The surface this nanobody covered on its target, a MerR family transcriptional regulator from Microbacteriaceae, centred on a helix that mixes hydrophobic and charged side chains. It also took in a short loop, the strand that follows it, and part of the C-terminal tail. Every structure and binding effect described here was predicted by computation, and nothing was measured.

Target sequence: MTASLVLALPPRLDLGMVAAASGVHPDLVRRFVDLGLVSARRDDSGRLWFSPAAPGLVRRIVRLHADLSLNYTAVALVIDLLDRIDVLENRRWALR

Starting nanobody: EVQLVESGGGLVQPGRSLTLSCAASGFIINGYRMGWYRQAPGKQRELVAAIGVILTDYADSVKGRFTISRDNAKNSIYLQMNSLRPEDTALYYCARREGRYGTGGDPVWGQGTQVTVSS

Here is the predicted structure of the unmutated complex.
């Protein structure tokens, strides 16, 4: 009975879990969602839910911010530019 | 569980327009780099358009005619294709792109939607 209830809900992390696993305040995680740096889903009650990959992503964003002294909007631009460089250096994302 | 489903393809006359849609499930698209690719018969798959957080990019052959967009509320991306040419005939794929600094996750491909431009 209890096991089937767990299996009916996909694995998700709430905001507090992501913040704790990332070592950041929940407000920073929320800001990353607003900036489009981290994906989340909002349920009917307004709660945010994250994939299990989200804490790693949050940590990487924070390291880019800290290592390069960039605000988080600038981090988003840097990541977009790095993707553009990857496309140009590999000719195409798809394999030849 | 992660899926991308394309729709909106079809048979159209040259000069007409189509809008392709790509609905994502199993992940939230906001923090991922997404793109449209196409593969024409006898050709390699090529990037058509890409959308990041800030920037968009287009293949030279489609710039000025195609527009990629994102609707986070519908967890979807779109490709508006104007002034279609027979050379645009291809199977069009939506993709979640792998990013350099870990913001993109593993690549994910849709099944494709056929666009045929024929007079």
């Amino acid at each position: 009975m209890t096991a089937s209830l767990v299996l009916a809900l996909p694995p998700r992390l709430d905001l507090g879990m992501v913040a704790a696993a990332s070592g950041v305040h929940p407000d920073l995680v929320r800001r990353f969602v607003d900036l489009g740096l981290v994906s989340a889903r909002r349920d009917d009650s307004g709660r945010l839910w994250f994939s299990p990959a989200a804490p790693g992503l949050v940590r990487r964003i924070v390291r880019l911010h800290a290592d390069l002294s960039l605000n988080y909007t600038a981090v988003a631009l840097v990541i977009d530019l790095l993707d553009r460089i990857d496309v140009l250096e590999n000719r195409r994302w798809a394999l030849r | 569980e992660v899926q991308l489903v394309e729709s909106g393809g079809g048979l159209v006359q040259p000069g007409r327009s189509l809008t392709l849609s790509c609905a994502a499930s199993g992940f939230i698209i906001n923090g991922y780099r997404m793109g449209w690719y196409r593969q024409a018969p006898g050709k390699q798959r090529e990037l058509v358009a890409a959308i990041g957080v800030i920037l968009t990019d287009y293949a030279d052959s489609v710039k000025g005619r195609f527009t990629i967009s994102r609707d986070n509320a519908k967890n979807s991306i779109y490709l508006q294709m104007n002034s279609l040419r027979p050379e645009d005939t291809a199977l069009y794929y939506c993709a979640r792109r792998e990013g350099r600094y870990g913001t993109g996750g593993d690549p994910v491909w849709g099944q494709g939607t056929q666009v045929t431009v024929s007079s």

Residues are numbered sequentially along each chain, rather than by an antibody scheme, and all changes were made in the binder. At the start, its first binding loop, CDR1, lay against the target strand from S39 to R41. In CDR2, binder V53, I54 and L55 rested on the helix and made backbone hydrogen bonds to target D80. CDR3 reached target L64, L82, D83 and W93.

The first mutant combined I28->P with G31->A and was expected to reduce affinity. Both original CDR1 residues had made backbone hydrogen bonds to target S39, and the isoleucine had also rested against target A40 and R41. The mutant could not be placed reliably. Proline lacks a backbone NH and alanine allows fewer conformations than glycine, so either might have disturbed the loop. The starting design was kept.

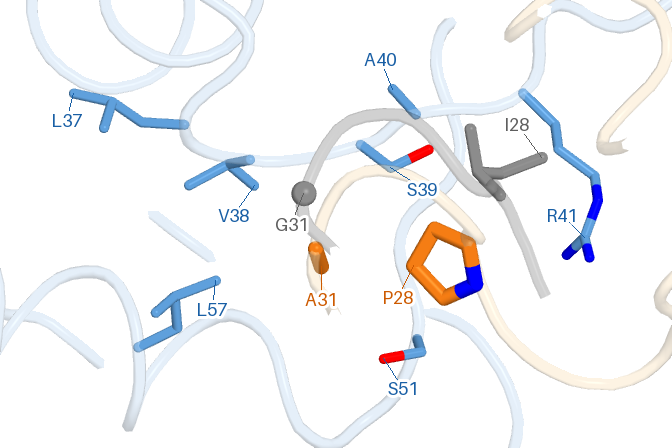
I28->P and G31->A near target S39, A40 and R41, with old side chains in gray, new ones in orange and target residues in blue. Here and below, any dashes link polar atoms that lie close in one sampled model; the text counts only contacts that most of the models share.

I54->N, in CDR2, was expected to reduce affinity sharply. The isoleucine had lain against target A76 and L77 while its backbone bonded to target D80. With asparagine, no dependable binding arrangement emerged. A polar amide was probably a poor match for this hydrophobic patch, since it would give up water without finding good replacement partners.

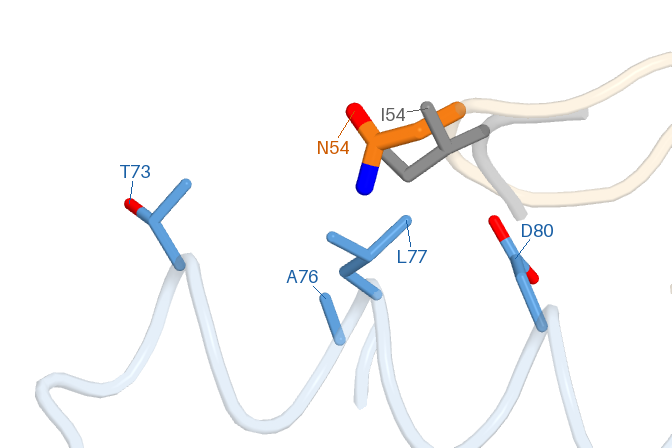
I54->N beside target T73, A76, L77 and D80.

At the neighbouring position, V53->I was expected to enhance affinity. Valine had touched target G36 and A76. Isoleucine kept those contacts and the backbone hydrogen bond to target D80, and also reached target L37 and I79. Its extra carbon seemed to fill hydrophobic space between the target's loop and helix. This mutant became the best design so far.

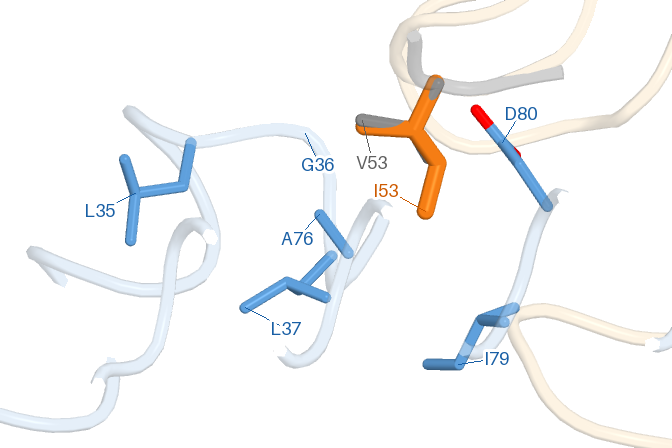
V53->I among target G36, L37, A76, I79 and D80.

With L55->F, predicted affinity fell steeply. This CDR2 leucine had fitted against target L77, D80 and L81, bonding through its backbone to the aspartate. The phenylalanine mutant had no trustworthy pose. Both side chains are hydrophobic, so the likely difficulty was the size and flat shape of the ring.

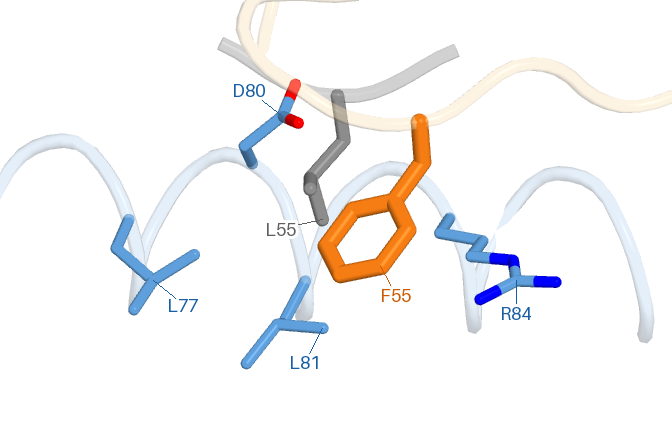
L55->F beside target L77, D80, L81 and R84.

Together, I53->F in CDR2 and R96->W in CDR3 were expected to reduce affinity greatly. Phenylalanine touched target T73, A76 and D80 but gave up the isoleucine's contacts with target G36, L37 and I79. Binder R96 had had no consistent partner, and tryptophan only grazed target S39. The binder shifted, gaining a salt bridge from its E98 to target R41 but losing the hydrogen bond from its I28 to target S39. Either bulky residue could have been responsible.

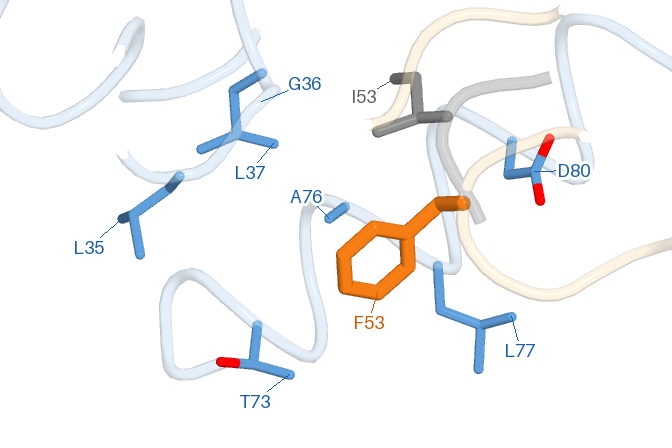
I53->F with target G36, L37, T73, A76 and D80.

The CDR3 change R97->H was expected to reduce affinity. In the best design so far, the arginine only brushed target D83 and V87. Histidine settled against target W93, as did binder P107, but binder R33 came close to the similarly charged target R84. That repulsion, or the removal of a positive charge near target D83, may have outweighed the added packing.

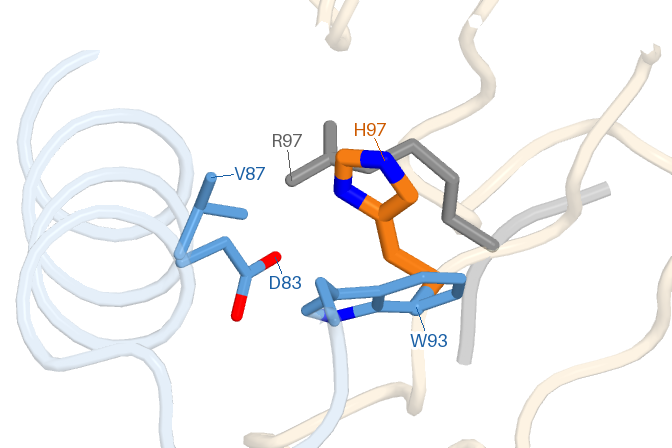
R97->H near target D83, V87 and W93.

Further along CDR3, G102->I lowered the expected affinity. Glycine had made only glancing contact with target L57 and I79. Isoleucine packed against target I61 and I79 and made a backbone hydrogen bond to target R60, while binder Y101 gained a hydrogen bond to target D86. These gains did not explain the result, although the loop may have needed glycine's flexibility.

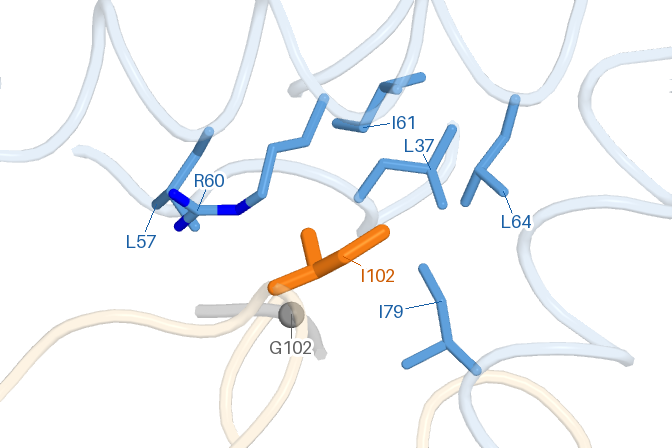
G102->I among target L57, R60, I61 and I79.

The next mutant paired G52->R with I54->V in CDR2 and was expected to enhance affinity. Glycine had scarcely met target D80, whereas arginine lay along target D80 and R84 and formed a salt bridge with target D83, despite the nearby positive charge. Valine kept the backbone bond to target D80 and packed against target L77 and D80, leaving A76. As the pose shifted, binder G26 gained a backbone bond with target R42, while binder I28 lost its bond to target S39 and binder R100 its salt bridge with target D86. The arginine was a plausible source of the gain, but this mutant did not separate the changes. Both were carried forward.

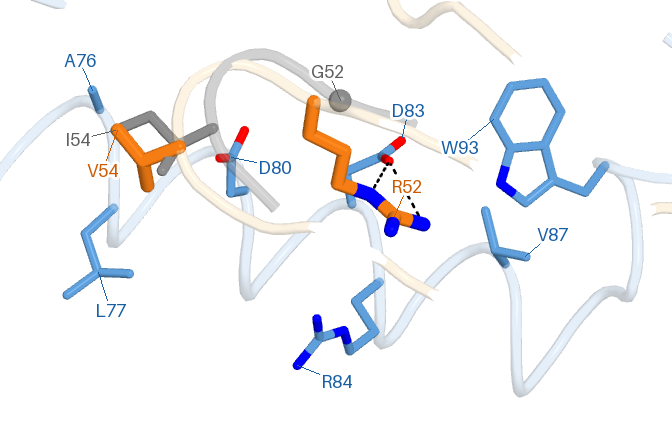
G52->R and I54->V along target A76, L77, D80, D83 and R84.

R52->K kept the positive charge and was expected to reduce affinity. Lysine lost the packing and the salt bridge with target D83, yet remained near the like charge of target R84. CDR3 also lost contacts with target R60 and L57. Charge alone therefore seemed insufficient, and arginine's longer reach and broad, flat head probably mattered.

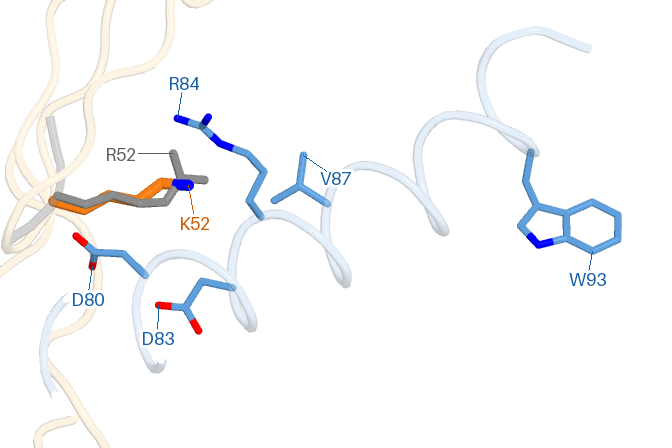
R52->K near target D80, D83 and R84.

Combining R33->L in CDR1 with I53->F was expected to reduce affinity severely. Binder R33 had formed a salt bridge with target D83, and binder I53 had nestled among target G36, L37, A76 and D80. No reliable complex was obtained. Leucine cannot make that salt bridge, and the ring may have been too bulky, but their effects could not be told apart.

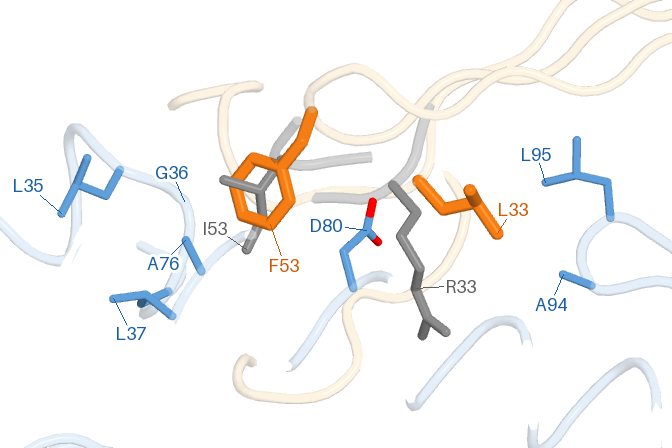
R33->L and I53->F with target G36, L37, A76 and D80.

For L55->K, the prediction was a large loss of affinity. Leucine had been in contact with target L77, D80, L81 and R84, and the lysine mutant could not be positioned with confidence. Lysine would presumably bring a charge against the target's leucines and close to its R84. Taken with the phenylalanine result, this suggested a site selective for both hydrophobicity and shape.

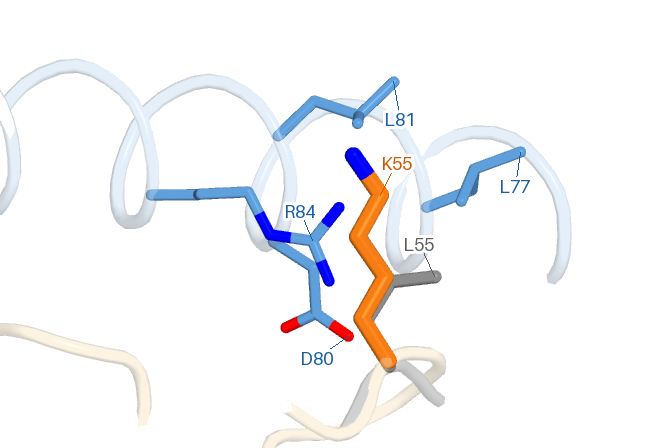
L55->K, laid onto the earlier design's pose, beside target L77, D80, L81 and R84.

A mutant carrying R52->Y and the CDR3 change T103->L was expected to reduce affinity. Tyrosine packed against target D80 and D83 without the arginine's salt bridge, while leucine touched target A53 and L57 just as threonine had. Binder R100 gained a salt bridge with target D83, and binder I28 lost contact with target A40. The missing charge pair at position 52 was a reasonable suspect, though the leucine may have contributed.

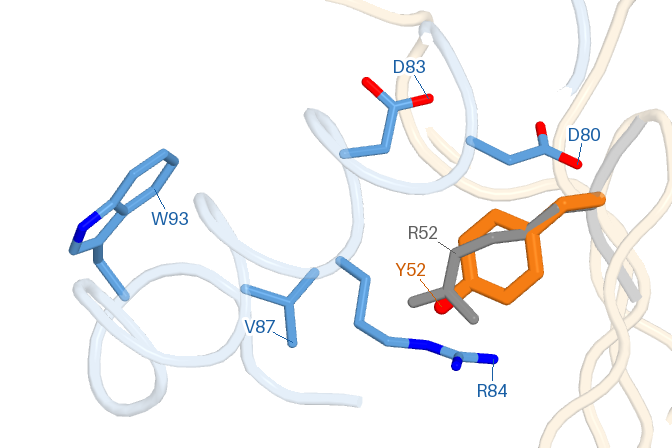
R52->Y beside target D80, D83 and R84.

In CDR1, Y32->R was expected to enhance affinity. Tyrosine had simply leaned on target S39. Arginine did so too and added a hydrogen bond to the backbone of target G36, probably because its long side chain could carry a donor to the carbonyl oxygen. The binder moved, restoring the salt bridge from its R100 to target D86 while giving up CDR1 contacts with target V33, R42 and L48. This became the best design so far.

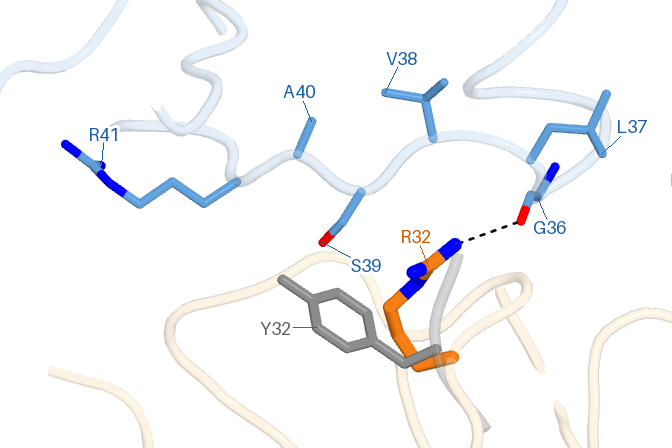
Y32->R beside target G36, L37, V38 and S39.

Nearby, N30->S was expected to reduce affinity by a wide margin. Asparagine had hydrogen-bonded to the backbone of target V33 and D34, whereas serine merely skimmed target G36. Binder I28 also lost its hold on target A40, and binder R33 its packing against target D83. Although polar, serine was probably too short to make the bonds that steadied CDR1.

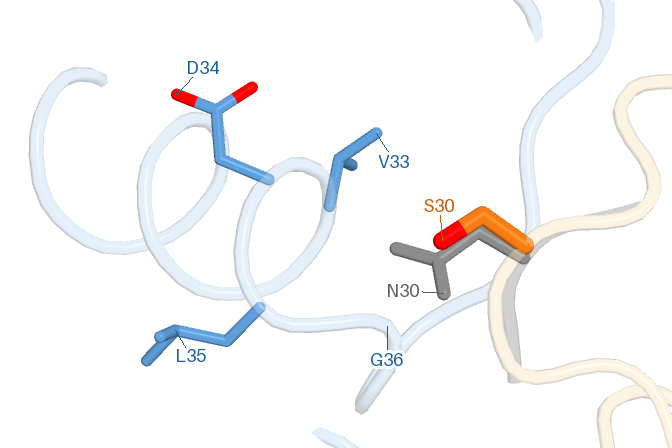
N30->S near target V33, D34, L35 and G36.

I28->V and R52->S, made together, were expected to reduce affinity substantially. Valine made no lasting contact where isoleucine had met target A40 and R41. Serine hydrogen-bonded to target D80 but lost the salt bridge with target D83. In the altered pose, binder T103 lay along target L37 to S39, while binder N30 and R32 lost bonds to target D34 and G36, respectively. Shortening side chains in both loops may have loosened separate anchors at once.

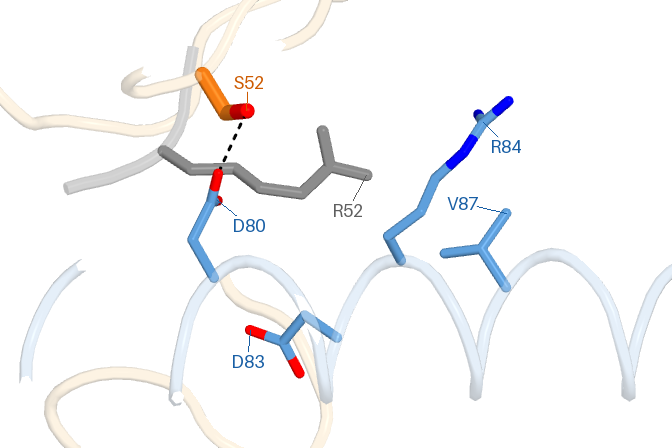
R52->S near target D80, D83, R84 and V87.

On its own, R32->T was expected to reduce affinity. Threonine lost the hydrogen bond to the backbone of target G36 and hardly reached target S39. Tyrosine had also lacked that bond, which supported the inference that it underlay arginine's advantage here.

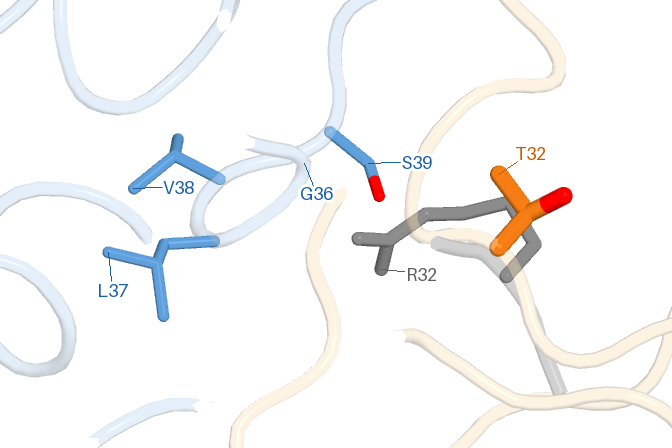
R32->T alongside target G36, L37, V38 and S39.

Pairing I28->F in CDR1 with Y101->H in CDR3 lowered the expected affinity. Phenylalanine touched target R42, in place of the isoleucine's packing against target A40 and R41 and its backbone bond to A40. Tyrosine had rested on target R60, I79 and L82, whereas histidine hydrogen-bonded to target R60 and D86 and packed against target L82 and D83. Binder R32 also lost its bond to target G36. The new polar contacts apparently did not offset the losses, though neither change was tested alone.

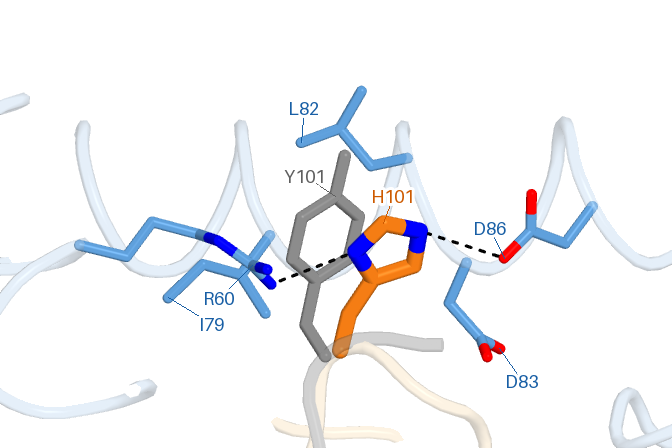
Y101->H among target R60, I79, L82, D83 and D86.

The best design overall was the one reached with Y32->R, which also carried G52->R, V53->I and I54->V. It was expected to have much higher affinity than the starting nanobody, and its interface was predicted with confidence.

Final nanobody: EVQLVESGGGLVQPGRSLTLSCAASGFIINGRRMGWYRQAPGKQRELVAAIRIVLTDYADSVKGRFTISRDNAKNSIYLQMNSLRPEDTALYYCARREGRYGTGGDPVWGQGTQVTVSS

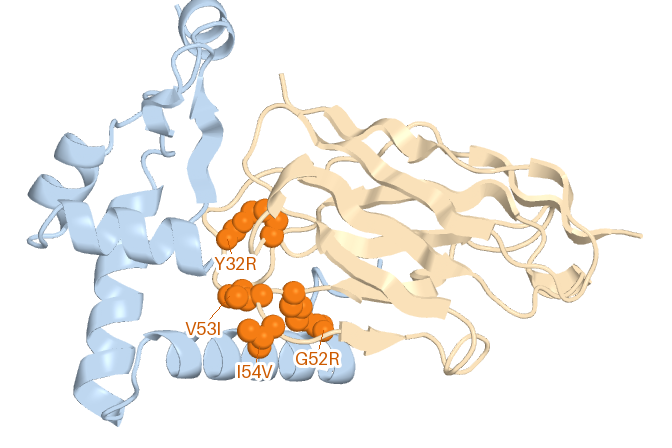
The whole final complex, with the target in pale blue, the binder in pale orange and the changed side chains R32, R52, I53 and V54 as orange spheres.

On this target, the predictions favored a binder whose backbone at positions 53 to 55 hydrogen-bonded to target D80, with aliphatic side chains covering the surface around it. That meant isoleucine at 53, valine or isoleucine at 54, and leucine at 55. Further along the helix they favored complementary charges, with binder R33 and R52 meeting target D83, binder R100 meeting target D86, and binder D57 meeting target R84. Of these, only position 52 was varied alone, and arginine was preferred even to lysine.

At the target's loop and strand, the predictions favored polar side chains able to reach the backbone, namely asparagine at binder position 30 and arginine at 32. Binder I28 held the strand and binder Y101 covered target I79 and L82, though both were changed only in combinations. The changes to avoid were asparagine at binder position 54, phenylalanine or lysine at 55, and shorter side chains at 30, 32 or 52. Phenylalanine at 53 was suspect in both mutants that carried it, and histidine at 97 and isoleucine at 102 each added contacts while lowering predicted affinity.